The target is a cell wall hydrolase SleB domain-containing protein from Alphaproteobacteria.

Target sequence: MNEAQLVLARTAYGEARGEGYAGMQAVANVVMRRATLGGWWGDSVISVCMKKAQFTAWNQNDPNAALIRTKEPNKGDALFDLAYEIAGLAIAGDLPDVTGGATHYYNPRIVTPTWISAFNETAVVGQHRFGVA

Starting nanobody, numbered sequentially along the chain: QVQLVESGGGLVQAGGSLRLSCAASGFTSIYGAMRWYRQAPGKEREWVAAIYIRTGRTYYADSVKGRFTISRDNAKNTVYLQMNSLKPEDTAVYYCNVYLIFVTESEANYWGQGTQVTVSA

Co-folded model of the target and the binder:
């Protein structure tokens, strides 16, 4: 079992399963960008995904997050199977970047992030704005 | 098993150039990145540049774009950091890093010992 692929799949699923392939692809793109950069977000796929307060799948004391952390491929959840395939492409270096090199994203209908004044938008995917700050 | 040996550090005047090398051995994965980091006294280690092992794509921190170039010699399994137009704020210990993704297992980070770069005004 590839732990990095599974962790990335759970992360993208938890963040963007409601936005289908493109949404989960964009989240995986950001994770891979952060992991490749190796900055303060983390220096690996797993550490980026599990960074406190960054991705909902890893929230403590959250029953929905706990359920997401039980997901495995080929267990009857087609959307998770898709997340797992996306994650596989990402860690193999074969997932196209649809975010324009983004390291940050937010949903403007939900939140105005603290870094918004430094944010330079590079793409819009679904209801999320992607960019660098 | 994985071993990283940096070289090429030293003292240079502002505006000068240095080339760092990192000889890597003990791995065969084609997925991941080779990277340079730096740490100035009293500061956190910061990322400088990365090159993808499979594709050769390169990425740079904003503070070094246009001045630094990361490159790789596949035959020697060596990564380089060409540092031009050096500034006193580039003074730091520079660390080589190899980040490997193992398709069948997981991932790992490996670090070199560091090489000192000092840029005098």
């Amino acid at each position: 079992m590839n732990e990095a692929q599974l962790v990335l799949a759970r992360t993208a699923y938890g963040e963007a399963r409601g936005e289908g392939y493109a949404g989960m692809q964009a989240v995986a793109n950001v994770v891979m960008r952060r992991a490749t950069l190796g900055g303060w977000w983390g220096d690996s796929v797993i550490s980026v995904c599990m960074k406190k307060a960054q991705f909902t799948a890893w929230n403590q004391n959250d029953p929905n997050a706990a359920l997401i952390r039980t997901k495995e491929p080929n267990k009857g959840d087609a959307l998770f199977d898709l997340a797992y395939e996306i994650a596989g492409l990402a860690i193999a270096g074969d997932l196209p970047d649809v975010t324009g090199g983004a390291t940050h994203y937010y949903n403007p209908r939900i939140v105005t992030p603290t870094w918004i004044s430094a944010f330079n938008e590079t793409a819009v995917v679904g209801q999320h704005r992607f960019g660098v700050a | 098993q994985v071993q990283l040996v940096e070289s090429g550090g030293g003292l240079v005047q502002a505006g000068g150039s240095l080339r760092l090398s990192c000889a890597a051995s003990g791995f065969t994965s084609i997925y991941g990145a080779m990277r340079w980091y730096r740490q100035a006294p009293g500061k956190e280690r910061e990322w400088v540049a990365a090159i993808y092992i499979r594709t050769g794509r390169t990425y740079y921190a904003d503070s070094v774009k246009g001045r630094f170039t990361i490159s790789r010699d596949n035959a020697k399994n060596t990564v380089y950091l060409q540092m031009n137009s050096l500034k006193p704020e580039d003074t730091a210990v520079y660390y080589c890093n190899v980040y490997l993704i193992f398709v069948t297992e997981s991932e790992a980070n490996y670090w070199g010992q560091g090489t000192q770069v000092t840029v005098s005004a």

All structures and binding effects here are model predictions, not experimental findings.

## Design 1

Q: I only have budget for swaps predicted to improve on the reference, currently the starting nanobody. Does A33V qualify?

A: It doesn't; predicted binding goes down. Binder A33, in CDR1, only grazes target T36. With valine the model cannot place the binder reliably, so crowding is only a guess.

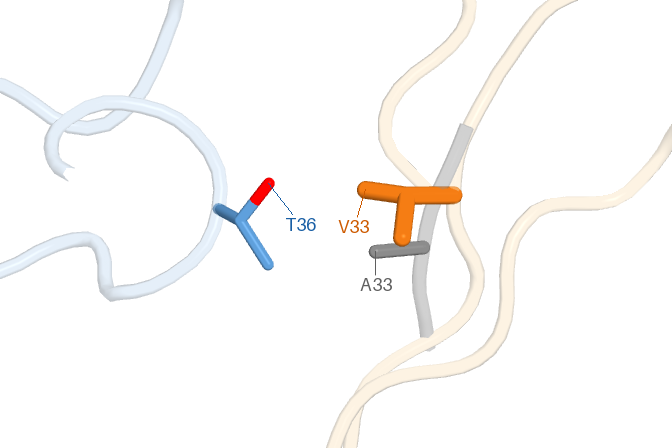
A33V beside target T36, with the old side chain gray, the new one orange and target residues blue. Here and below, any dashes link polar atoms that lie close in one sampled model; the text goes by what most predictions agree on, which may be fewer bonds.

## Design 2

Q: True or false: relative to the reference, A33V with E105T is predicted to favor binding.

A: False; the pair is predicted to disfavor it, and the pose is uncertain. Binder E105, in CDR3, bonds to target E3 backbone to backbone, which threonine could also do. A33V already fares worse alone, so this says little about E105T.

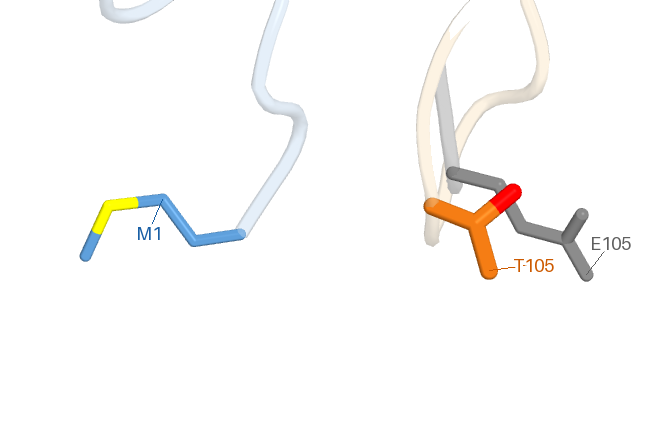
E105T with target M1.

## Design 3

Q: Is Y99F something I'd regret ordering?

A: Probably; predicted binding gets far worse. Binder Y99, in CDR3, rests against target S44 and hydrogen-bonds to the V45 backbone. Phenylalanine lacks only the hydroxyl, yet no dependable pose emerges, suggesting that this bond matters.

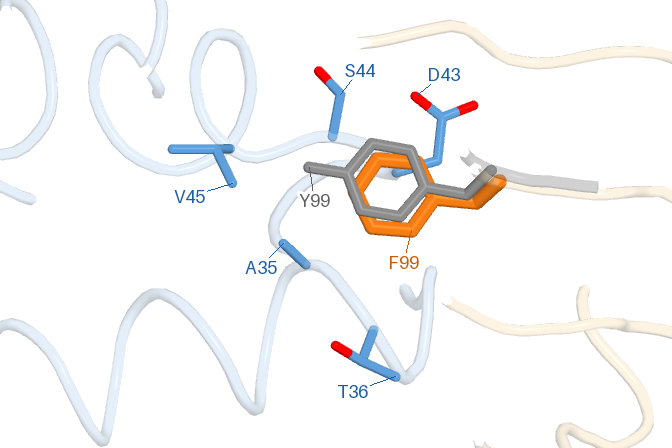
Y99F among target A35, T36 and D43 to V45.

## Design 4

Q: Is predicted binding preserved, improved or reduced following A50L?

A: Reduced. Binder A50, in CDR2, lies just within reach of target T36. Leucine leaves the docking uncertain, perhaps because there is too little room for it.

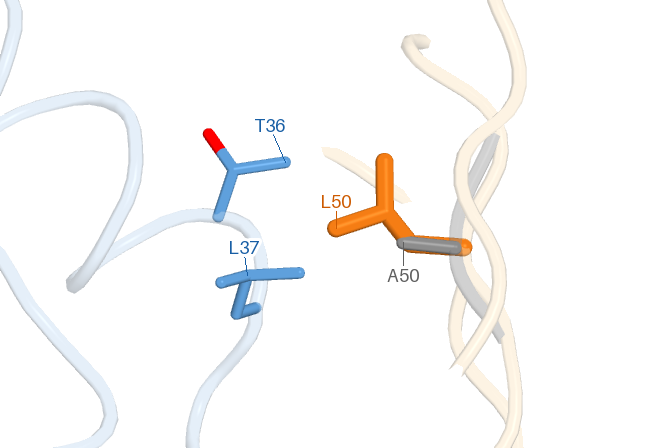
A50L laid onto the reference pose, near target T36 and L37.

## Design 5

Q: Does R35E make this a better or a worse binder in the model?

A: A far worse one, with no trustworthy pose. Binder R35, in CDR1, hydrogen-bonds to the backbone of target A35, T36 and D43. Glutamate cannot donate to those carbonyls and would bring negative charge near D43.

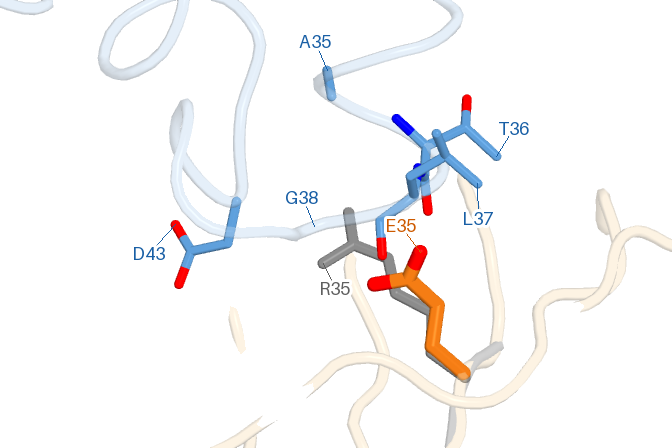
R35E laid onto the reference pose, near target A35 to G38 and D43.

## Design 6

Q: Does S106P with E107K earn a place in my budget?

A: It doesn't; predicted binding drops sharply and the pose becomes unreliable. In CDR3, binder S106 only brushes the target, but E107 hydrogen-bonds to target S44 and the backbone of V45 and I46. A carboxylate suits the exposed amides at a helix start, and lysine does not. Proline could also distort the loop, so the blame cannot be divided.

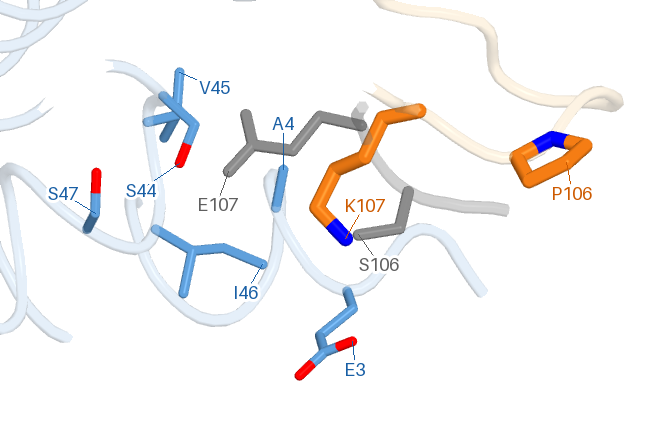
S106P and E107K near target E3, A4 and S44 to S47.

## Design 7

Q: True or false: N109D is expected to favor binding.

A: False; it is expected to disfavor it strongly. Binder N109, in CDR3, hydrogen-bonds to both the side chain and backbone of target D43. Aspartate gives no settled pose, plausibly because it replaces a donor with a charge that repels D43.

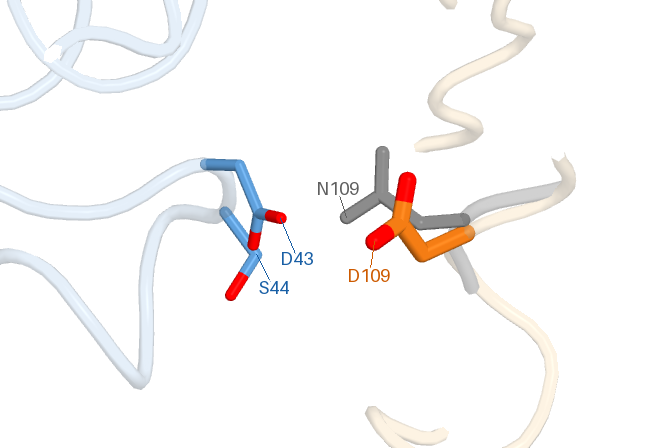
N109D laid onto the reference pose, beside target D43 and S44.

## Design 8

Q: Would I regret ordering R35P?

A: Probably; computed binding gets much worse, with no clear placement. Proline cannot make the arginine's three backbone bonds to the target and may disturb the binder's strand. Like glutamate, it points to a need for a long hydrogen-bond donor here.

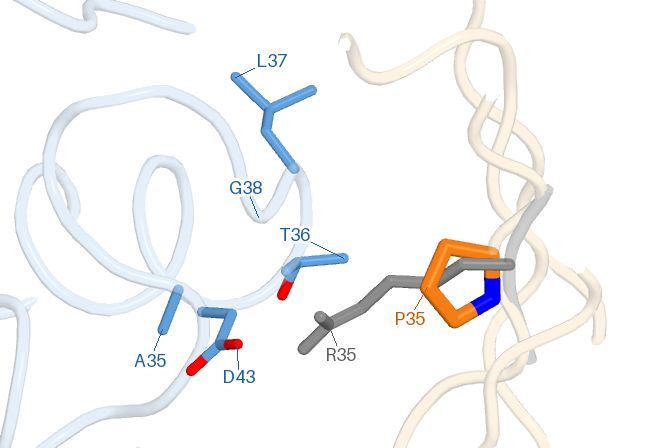
R35P laid onto the reference pose, near target A35 to G38 and D43.

## Design 9

Q: Does Y59P preserve, improve or reduce modelled binding?

A: It reduces it greatly. Binder Y59, in CDR2, lies against R33 and T36 on a target helix. Proline removes that broad aromatic surface and may bend the binder's backbone; either could explain why the pose becomes doubtful.

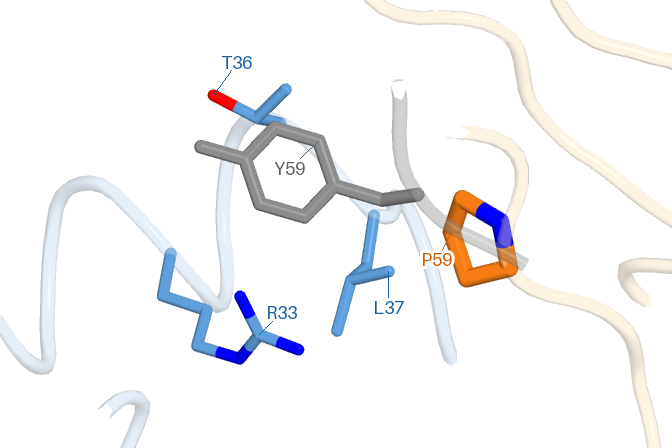
Y59P with target R33, T36 and L37.

## Design 10

Q: Could you assess whether Y99E gives a better or a worse binder?

A: A much worse one, by prediction, and the model cannot settle its position. Glutamate gives up the ring against target S44 and the hydroxyl that presumably bonds to V45. Together with Y99F, this suggests that neither a ring nor polarity is enough alone.

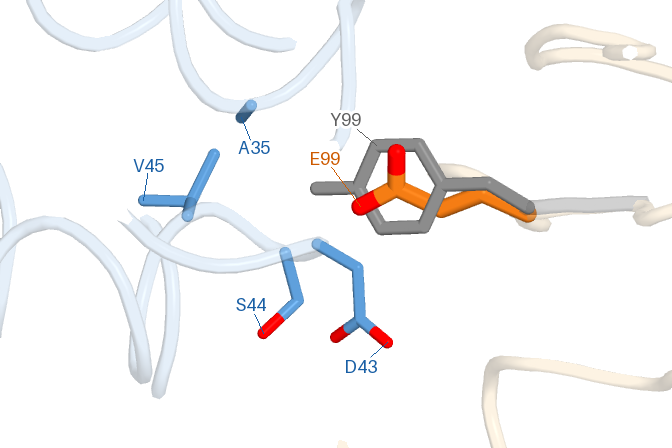
Y99E laid onto the reference pose, near target A35 and D43 to V45.

## Design 11

Q: On a budget for improvements only, does R54M qualify?

A: It doesn't; predicted binding falls steeply. Binder R54, in CDR2, forms a salt bridge with target D94 and hydrogen-bonds to the backbone of A92 and G93. Neutral methionine can do neither, which probably explains the lack of a convincing pose.

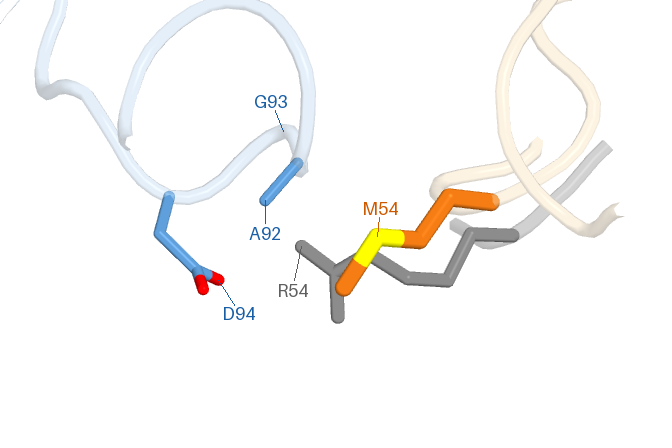
R54M beside target A92, G93 and D94.

## Design 12

Q: True or false: S29T with Y52R is predicted to favor binding.

A: True, and by a large margin. In CDR2, binder Y52 leans on target T36 and hydrogen-bonds to it. R52 gives up that bond but keeps the packing and reaches the backbone of target I91, where a helix end offers carbonyls suited to arginine. Binder Y31 also gains contact with I91.

Position 29, in CDR1, makes no lasting target contact before or after. Y52R is therefore the likelier cause, though neither swap is tested alone. Both carry forward into the new reference.

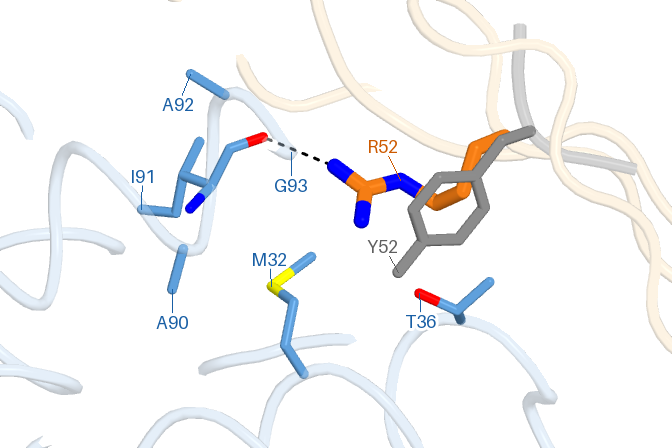
Y52R among target M32, T36 and A90 to G93.

## Design 13

Q: Is A33F with I53L an order I'd regret?

A: Probably; predicted binding is worse than the reference. Binder A33 now sits against target T36, and phenylalanine extends the contact to M32, while position 53 in CDR2 stays off the target. Binder R52 gains contacts with target A90 and G93, but binder Y37 loses its hydrogen bond and packing with G38, and binder R35 stops packing against D43. The bulky ring may shift the binder, though I53L could contribute.

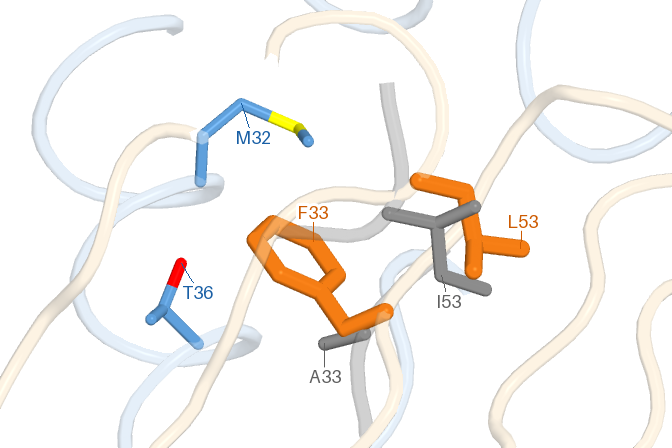
A33F and I53L, with target M32 and T36.

## Design 14

Q: On the current reference, is predicted binding preserved, improved or reduced following A33V?

A: Improved. Alanine and valine both pack against target T36, and valine may fill the space more snugly. The same swap fared worse in design 1, before S29T and Y52R. Perhaps replacing the binder's tyrosine at 52 makes room, though the contacts do not establish this. A33V joins the reference.

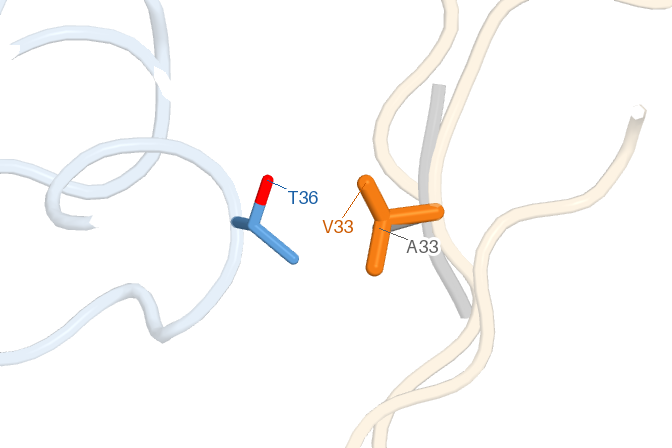
A33V against target T36.

## Design 15

Q: Does Y99H with I101P make a better or a worse binder?

A: A far worse one in the model, with no credible pose. Histidine is probably too short to reproduce tyrosine's bond to target V45. Proline removes the isoleucine that nestles against target I91 and constrains CDR3. Other swaps at 99 are damaging alone, so the cost of I101P is unknown.

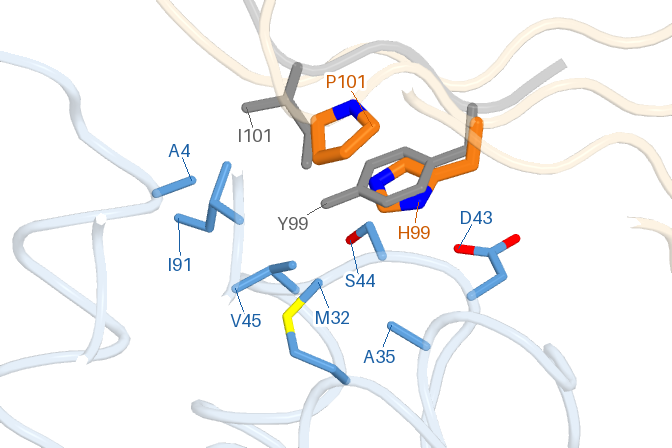
Y99H and I101P near target M32, D43 to V45 and I91.

## Design 16

Q: Does T104N qualify for my improvements-only budget?

A: It doesn't; predicted binding is about flat. At this CDR3 position, threonine and asparagine both merely skim target M1, so little seems to be at stake. The reference keeps T104.

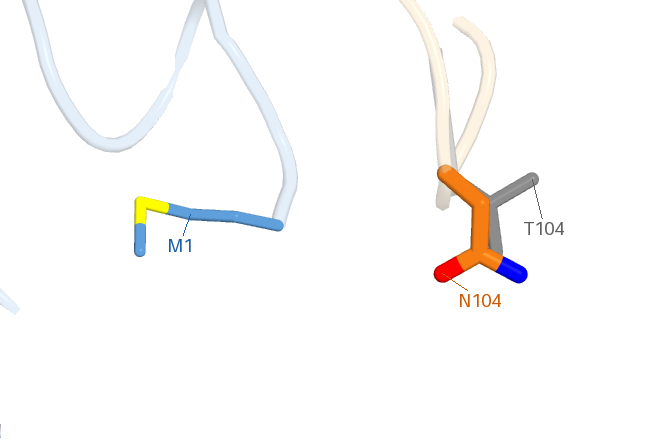
T104N near target M1.

## What this target wants

The best design overall is design 14, carrying S29T, A33V and Y52R. It is predicted to bind far better than the start, with a confidently modelled interface.

Final sequence: QVQLVESGGGLVQAGGSLRLSCAASGFTTIYGVMRWYRQAPGKEREWVAAIRIRTGRTYYADSVKGRFTISRDNAKNTVYLQMNSLKPEDTAVYYCNVYLIFVTESEANYWGQGTQVTVSA

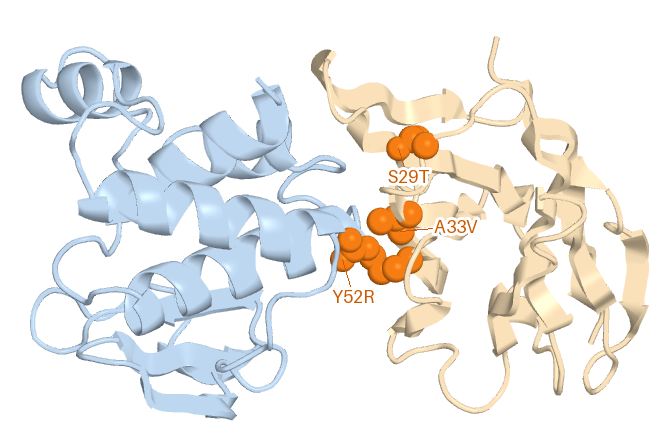
The final complex, with the target pale blue, the binder pale orange and side chains that differ from the start as orange spheres.

The predictions favor side chains that hydrogen-bond to the target's exposed backbone. That means arginine at binder 35 for target A35, T36 and D43, arginine at 54 for A92 and the charge of D94, and probably arginine at 52 for I91. In CDR3, they favor tyrosine at 99 for target V45, a neutral donor at 109 for D43, and probably glutamate at 107 for S44 to I46.

Packing completes the modelled interface. Binder Y59 covers target R33, T36 and L37, while Y31 and I101 meet I91. Framework residues Y37 and W47, never swapped, hold target G38 and L37. Near target T36, the predictions favor small side chains: alanine at binder 50, and valine at 33 only once T29 and R52 are present.

They argue against acids near target D43, losing the hydroxyl at 99 or the charge at 54, and bulk at 50 or possibly 33. Every design with a new proline also fares far worse, though each loses a contacting side chain too.